# Mutating an antibody against a bacterial cupin domain

A surface that mixes aromatic rings, charged side chains and exposed backbone poses a mixed chemical problem: a binder has to cover the nonpolar patches while finding partners for the polar groups it buries. Here that surface spans strands and loops of an (S)-ureidoglycine aminohydrolase cupin domain-containing protein from Burkholderiales, and the binder is an antibody Fv.

Target: MYCGVWRCEPGHWRIAFGPHEHELFTVLTGRCRVHAASGGWQEAGPGEALYLPPGFEGSFEVLEALTKTYAIVDRG

Starting Fv: VH: EVKLEESGAELVRPGASVTLSCAASGYTFTDYAIHWVKQPPVGGLEWIGTLRPGYDMTAYNQNFKGRATLTADKSSSTAYMELRSLTSEDSAVYYCTRDEVNRAGGIYQNGMDYWGQGTSVTVSS VL: DIQMTQSPSSLSASLGGKVTITCQSSQDVGKFLGWYQHKPGKGPRLLIHYANILEPDIPSRFSGSGSGRDYSFSISNLEPEDTATYYCLQDFNYPWTFGAGTKLELK

A model of the two together, with the target as the first chain:
């Protein structure tokens, strides 16, 4: 399990998770969207959390300079 | 030097199947997705689907779902595409190409940066 | 599926000149748009990814711009080697989709 604090300026790039990789993150400051490659998105701002399930494919968009706490599990 | 070496030209009959190969070298095979792209004799490029080696994770263009199967052999760093139930409309050049798999928090953007030379498939009676 | 409308379908231009090719997507693709050069007998070549990021070893006379649904690609100081077909590709949502292509000929 990998945990930490992550900071990033606005940007948008792809993400792809392996079949046994998970991430749960909580936004401390800023705002982001997670877009699914199949379409649609979910947004998170301060105090909000998102879960990225195994096999997730899509993109991560930082709308406002972001600080998040995260936990990543990879059981592969 | 990154290389994607595709198998040789195929001449096949309608209703048959063909398996094309794409041998990768010069990079870590499991760090990149392999995509397949069709170029018919007339018209532009059509994306067929993608495979993430090592995870056997795939996604397909609906136009090819049920007829195309993407696989890979990690020990030989080779990707494969099987096309079944061939018709004359499948006569085309087929490319394999790679695309870097990027994880959350990365700063890199990516595209299909290296391509094979293409495999010509001719379906004729 | 996201449709890509590329124009023009063909261009004829003079050496040393400039051309511009456009792509419009049927929905916002978040700048996940690449430009590819394709010459007969060879695999396509990636020139630009993420709308405006030039690939290594590609001359700076190639450029891209745009966001949302509207994207442009330009070649300045045209050279004989630029004779090719050019494609845009959205790589935002599956299925990934190409524009119909633009054939460029140099006079």
């Amino acid at each position: 399990m990998y945990c930490g604090v992550w900071r990033c300026e606005p940007g948008h790039w792809r993400i792809a998770f392996g079949p046994h990789e998970h991430e749960l993150f909580t936004v401390l400051t800023g705002r982001c969207r997670v877009h699914a490659a199949s379409g649609g998105w979910q947004e998170a701002g301060p105090g909000e959390a998102l879960y990225l399930p195994p096999g997730f494919e899509g993109s991560f968009e930082v709308l406002e300079a972001l600080t998040k706490t995260y936990a990543i599990v990879d059981r592969g | 030097e990154v290389k994607l070496e595709e198998s040789g030209a195929e001449l096949v009959r309608p209703g048959a199947s063909v398996t094309l190969s794409c041998a990768a070298s010069g990079y870590t095979f499991t760090d990149y997705a392999i995509h397949w792209v069709k170029q018919p004799p007339v018209g532009g490029l059509e994306w067929i689907g993608t495979l993430r080696p090592g995870y056997d994770m795939t996604a397909y263009n609906q136009n090819f779902k049920g007829r195309a199967t993407l696989t890979a052999d990690k020990s030989s760093s080779t990707a494969y595409m099987e096309l079944r139930s061939l018709t004359s409309e499948d006569s085309a050049v087929y490319y394999c190409t790679r695309d870097e798999v990027n994880r959350a928090g990365g700063i890199y953007q990516n595209g299909m940066d290296y391509w094979g030379q293409g495999t010509s498939v001719t379906v004729s009676s | 599926d996201i449709q890509m409308t590329q124009s023009p379908s063909s261009l004829s231009a003079s050496l040393g000149g400039k051309v511009t090719i456009t792509c419009q997507s049927s929905q916002d693709v978040g700048k996940f748009l690449g430009w590819y050069q394709h010459k007969p007998g060879k695999g396509p070549r990636l020139l630009i990814h993420y709308a405006n990021i030039l690939e290594p070893d590609i001359p700076s006379r190639f450029s891209g711009s745009g966001s949302g649904r509207d994207y442009s690609f330009s070649i300045s100081n045209l050279e004989p080697e630029d004779t090719a077909t050019y494609y845009c590709l959205q790589d935002f949502n599956y299925p990934w989709t190409f524009g119909a292509g633009t054939k460029l000929e140099l006079k």

All structures and binding outcomes here come from computation, not experiment. Numbering runs sequentially along each chain. Antibody residues are marked heavy or light, and each round mutates the incumbent, the best design so far.

## Round 1: light F32G

Light F32G gives a large predicted loss. In CDR-L1, light Phe32 lies against target His12, Trp13, Arg14 and Ser59. Glycine has no side chain to cover them, and the complex can no longer be modelled with confidence, suggesting that the ring is an anchor.

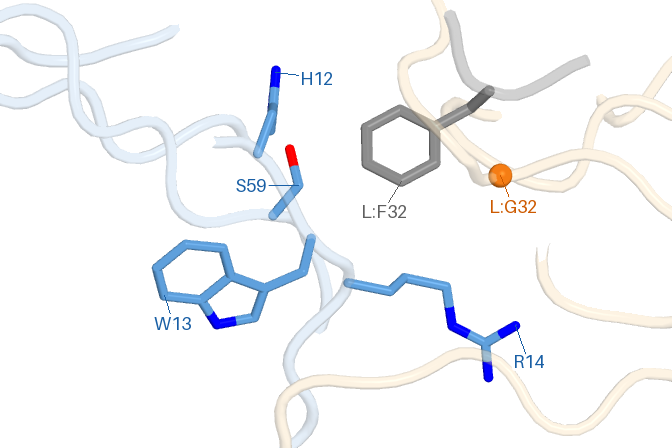
Light F32G by target His12, Trp13, Arg14 and Ser59, with the old side chain gray, the new orange and the target blue. Dashes in these pictures mark polar contacts in a single prediction; the text counts only contacts that most of the models share.

## Round 2: light D91L

With light D91L, predicted binding is much weaker. Light Asp91, in CDR-L3, forms a salt bridge with target Arg14 and hydrogen-bonds to it through its own backbone. Leucine is similar in size but cannot pair with the charge. It keeps no consistent target contact, and the antibody sits differently.

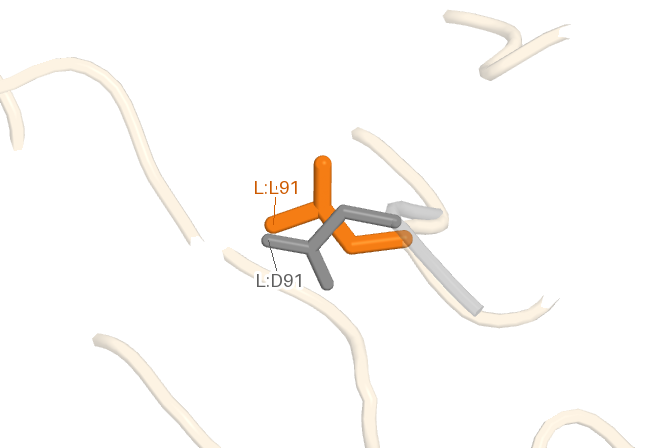
Light D91L, with the old binder laid onto the new pose and no target residue near enough to draw.

## Round 3: light Y94R

Light Y94R sharply reduces predicted binding. Light Tyr94, in CDR-L3, rests against target Ala37, shares a backbone-to-backbone hydrogen bond with it, and hydrogen-bonds to target Glu57. Arginine could in principle pair with that glutamate, yet no reliable pose emerges.

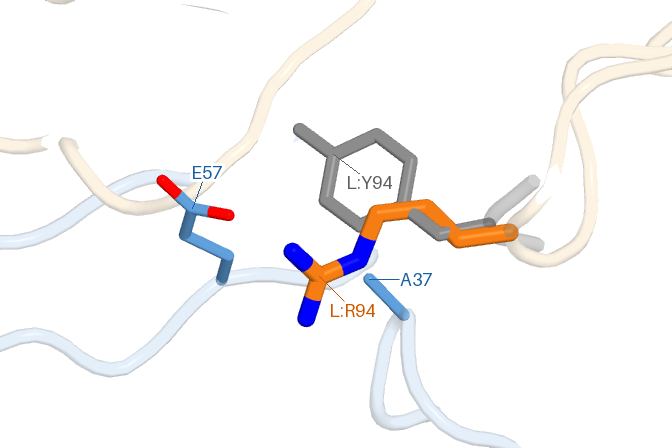
Light Y94R laid onto the earlier pose, by target Ala37 and Glu57.

## Round 4: heavy G106P and light Y94R

Pairing heavy G106P with light Y94R produces a large predicted loss and an uncertain pose. Heavy Gly106, in CDR-H3, hydrogen-bonds through its backbone to target Trp13, and proline would restrict that backbone. Since light Y94R is already damaging alone, the proline's own effect is unknown.

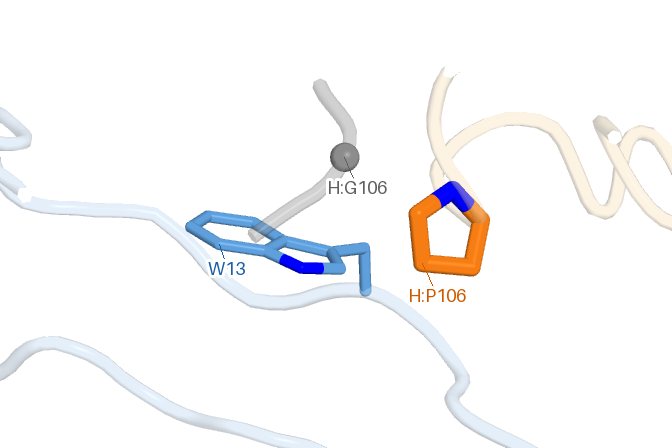
Heavy G106P laid onto the earlier pose, by target Trp13.

## Round 5: light Y94N

Predicted binding is far weaker with light Y94N. Asparagine can hydrogen-bond, but it lacks tyrosine's reach toward target Glu57 and its broad face against target Ala37. The model settles on no dependable arrangement, so polarity alone seems insufficient.

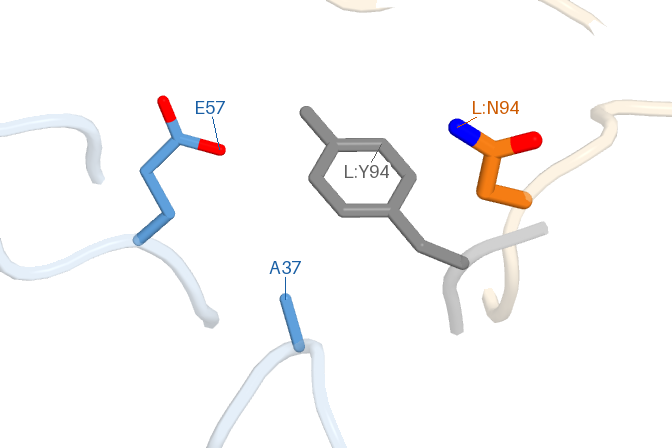
Light Y94N by target Ala37 and Glu57.

## Round 6: heavy A104I and light F92W

Together, heavy A104I and light F92W bring a predicted loss. Heavy Ala104, in CDR-H3, has no stable contact, whereas isoleucine reaches target Ile15, Glu23, Leu52, Phe60 and Lys68. In CDR-L3, light residue 92 trades target His35 for Ser59.

Heavy Asn102 and Tyr108 also gain contacts, while heavy Met57 leaves target Gly18, Pro19 and Gly55. The added contacts may come at the expense of fit elsewhere, but neither mutation can be singled out.

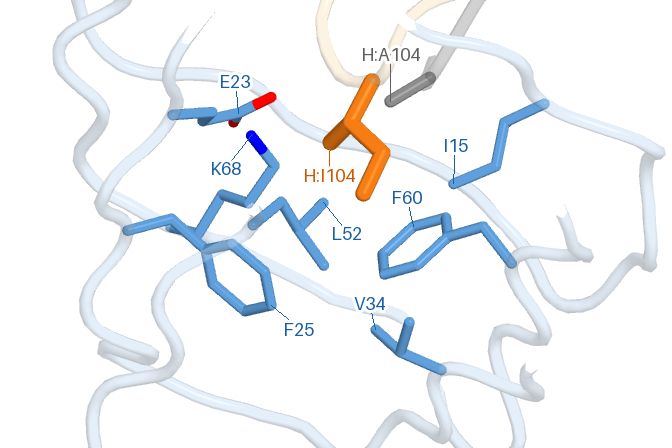
Heavy A104I among target residues including Ile15, Glu23, Leu52, Phe60 and Lys68.

## Round 7: light Y94L

Light Y94L leads to a large predicted loss. Leucine offers nonpolar surface for target Ala37 but no hydroxyl for target Glu57, and the pose becomes unreliable. Arginine, asparagine and leucine all retain the backbone atoms that bond to Ala37, so tyrosine's ring, its hydroxyl or both probably hold this loop in place.

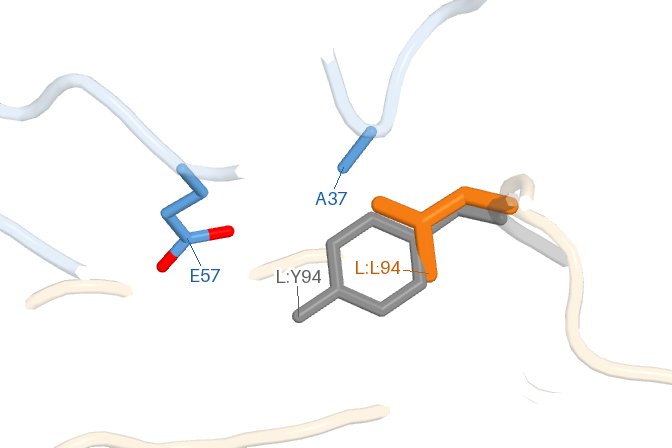
Light Y94L laid onto the earlier pose, by target Ala37 and Glu57.

## Round 8: light D91G

Under light D91G, predicted binding is greatly reduced. Glycine removes the carboxylate facing target Arg14, leaving no trustworthy pose. Because both leucine and glycine fare badly, the missing charge is a likelier cause than crowding.

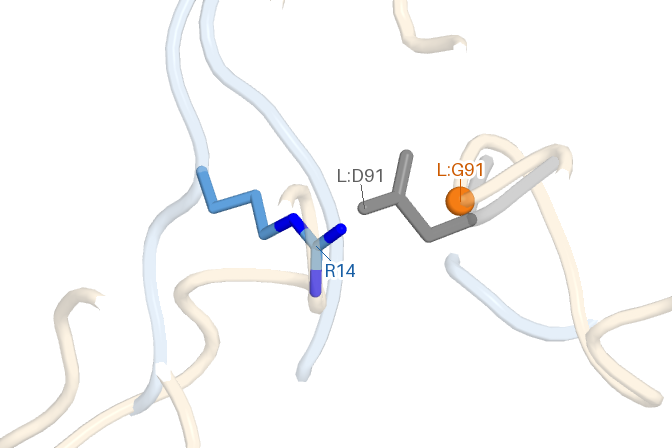
Light D91G laid onto the earlier pose, by target Arg14.

## Round 9: light W96Q

Light W96Q makes predicted binding much weaker. Light Trp96, in CDR-L3, lies against target Arg14, and an indole ring suits an arginine's flat, positive end. Glutamine lacks that aromatic face, which may be why the complex has no convincing model. The starting Fv remains the incumbent.

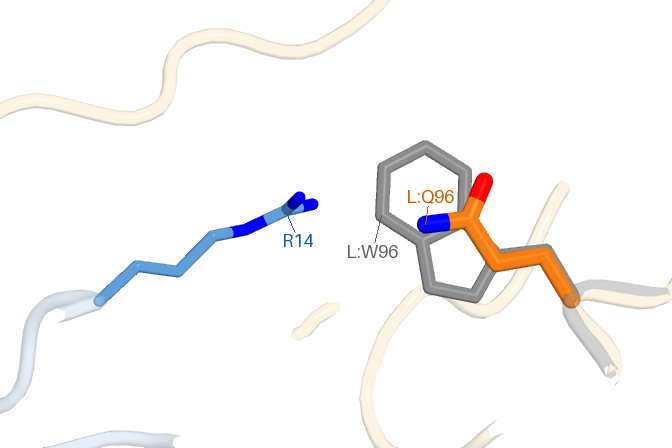
Light W96Q laid onto the earlier pose, by target Arg14.

## Round 10: heavy A104R

Heavy A104R gives a predicted gain. Where alanine makes no lasting contact, arginine extends from CDR-H3 to touch target Tyr2 and form a salt bridge with target Asp74. Its reach and charge plausibly outweigh the contact that heavy Met57 loses with target Pro19. This variant becomes the incumbent.

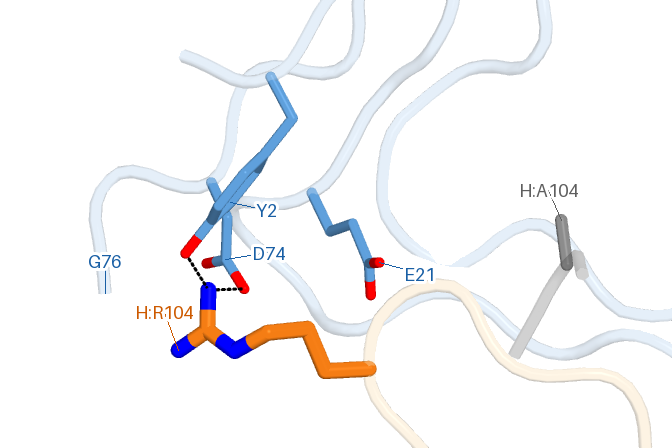
Heavy A104R by target Tyr2, Glu21, Asp74 and Gly76, with the old binder laid onto the new pose.

## Round 11: heavy M57R/I107M

Predicted binding is stronger with heavy M57R/I107M. In CDR-H2, heavy residue 57 goes from touching target Gly55 to hydrogen-bonding with its backbone, and heavy Tyr55 gains a contact and a backbone-directed hydrogen bond there too.

In CDR-H3, heavy Ile107 touches only target Trp13, while methionine meets Trp6, Trp13, Ile15 and Phe60. A flexible, unbranched side chain seems suited to this hydrophobic cluster, though the round cannot divide the credit. Both mutations carry forward.

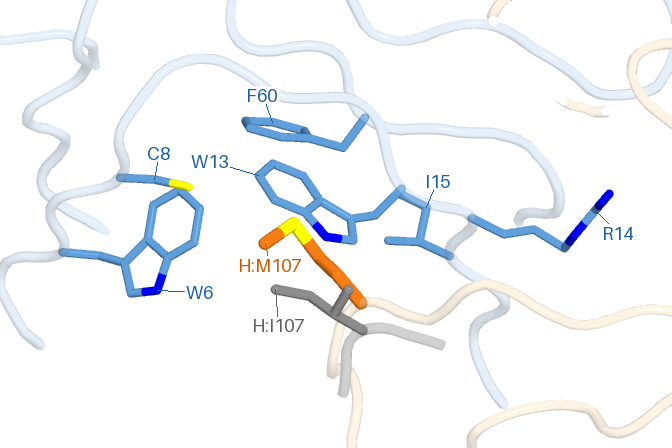
Heavy I107M by target residues including Trp6, Trp13, Ile15 and Phe60.

## Round 12: heavy R57L

Heavy R57L leaves predicted binding essentially unchanged. Leucine only grazes target Phe17, Pro19 and Gly55, and the hydrogen bonds from heavy Arg57 and Tyr55 to Gly55 disappear. Those bonds appear dispensable, which hints that heavy Met107 supplies the previous gain. The incumbent keeps arginine.

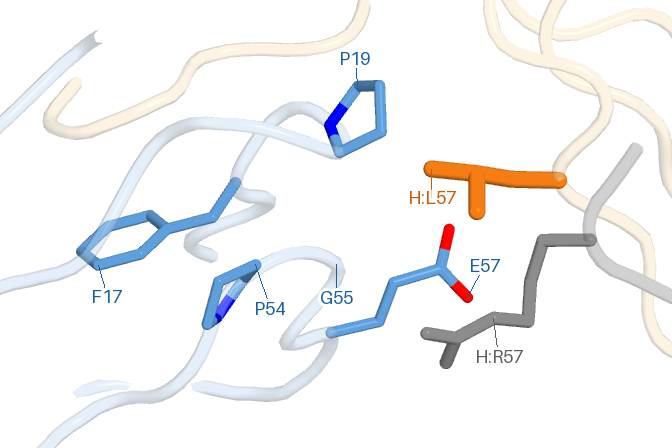
Heavy R57L by target residues including Phe17, Pro19 and Gly55.

## Round 13: light N93I

With light N93I, predicted binding is improved. In the incumbent's CDR-L3, light Asn93 just brushes target Ala36, Ala37 and Gly39. Isoleucine fits against Ala37 and Gly39, whose small size probably leaves room for a nonpolar partner. Heavy Tyr55 loses its hydrogen bond to target Gly55, but the variant takes over as incumbent.

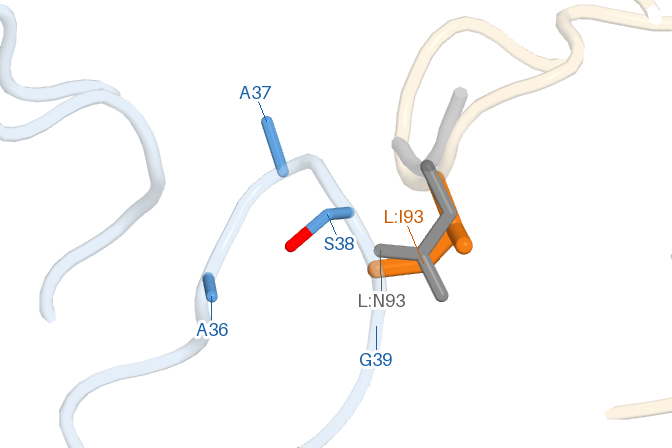
Light N93I by target Ala36, Ala37, Ser38 and Gly39.

## Round 14: light I93S

Light I93S results in a predicted loss. Serine, small and polar, makes only glancing contact with target Ala37 and Gly39. Together with the asparagine result, this suggests that the spot rewards nonpolar bulk. Isoleucine stays.

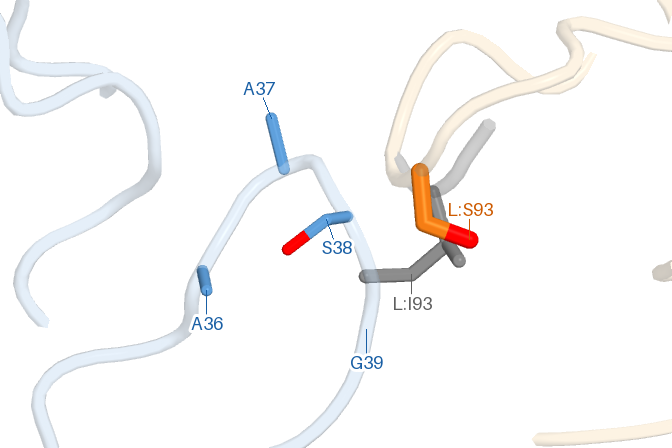
Light I93S by target Ala36, Ala37, Ser38 and Gly39.

## Round 15: light Y50G

Predicted binding is about the same with light Y50G. Light Tyr50, in CDR-L2, hydrogen-bonds to the backbone of target His12. Glycine loses that bond, and heavy Gln109 loses its own to the same residue. The contacts do not explain why this costs so little. The incumbent is retained.

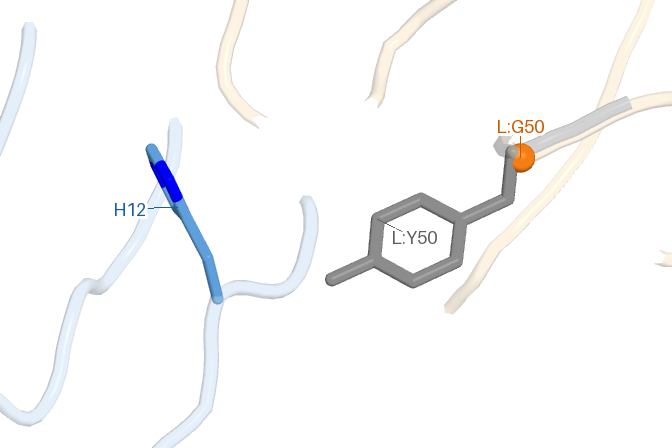
Light Y50G by target His12.

## Round 16: heavy N102F

Heavy N102F has no clear effect on predicted binding. At this CDR-H3 position, asparagine and phenylalanine both merely skim target Ala16, so the ring apparently finds little to cover. The mutation is not kept.

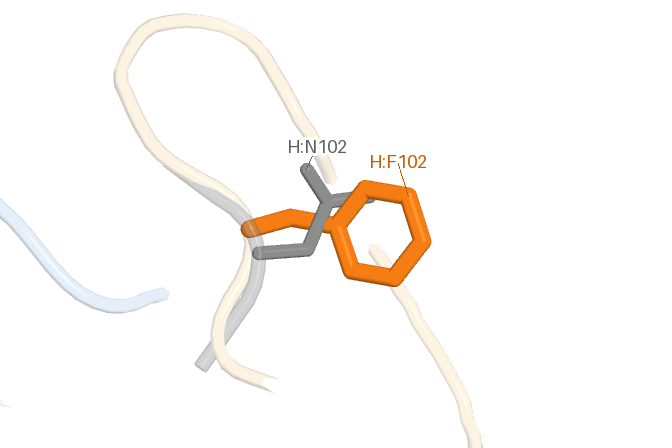
Heavy N102F, with no target residue near enough to draw.

## The resulting design

The best design is the round 13 incumbent, carrying heavy M57R/A104R/I107M and light N93I. Its interface is confidently modelled, and predicted binding is much stronger than at the start.

Final Fv: VH: EVKLEESGAELVRPGASVTLSCAASGYTFTDYAIHWVKQPPVGGLEWIGTLRPGYDRTAYNQNFKGRATLTADKSSSTAYMELRSLTSEDSAVYYCTRDEVNRRGGMYQNGMDYWGQGTSVTVSS VL: DIQMTQSPSSLSASLGGKVTITCQSSQDVGKFLGWYQHKPGKGPRLLIHYANILEPDIPSRFSGSGSGRDYSFSISNLEPEDTATYYCLQDFIYPWTFGAGTKLELK

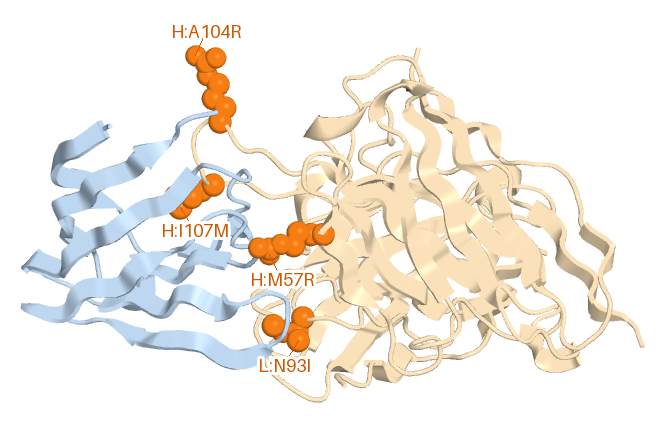
The final complex, with the target pale blue, the binder pale orange and the mutated side chains as orange spheres.

## What this target wants

The predictions favor an acidic, aromatic setting for target Arg14: aspartate at light 91, phenylalanine at light 32 and, judging from the starting design, tryptophan at light 96. Around target Ala37 they favor tyrosine at light 94 and a nonpolar side chain such as isoleucine at light 93.

On the heavy chain, methionine at 107 appears to suit target Trp6, Trp13, Ile15 and Phe60, although it is never tested alone. Arginine at heavy 104 is favored over alanine, but its salt bridge is not among the final model's contacts, so that explanation stays tentative. Heavy Arg52 pairs with target Glu57 and heavy Tyr108 lies along target Arg14 to Ala16, both untested by mutation.

Heavy 57, heavy 102 and light 50 tolerate the replacements tried. The predictions argue against removing the charge at light 91, removing the rings at light 32, 94 or 96, or placing a small polar residue at light 93.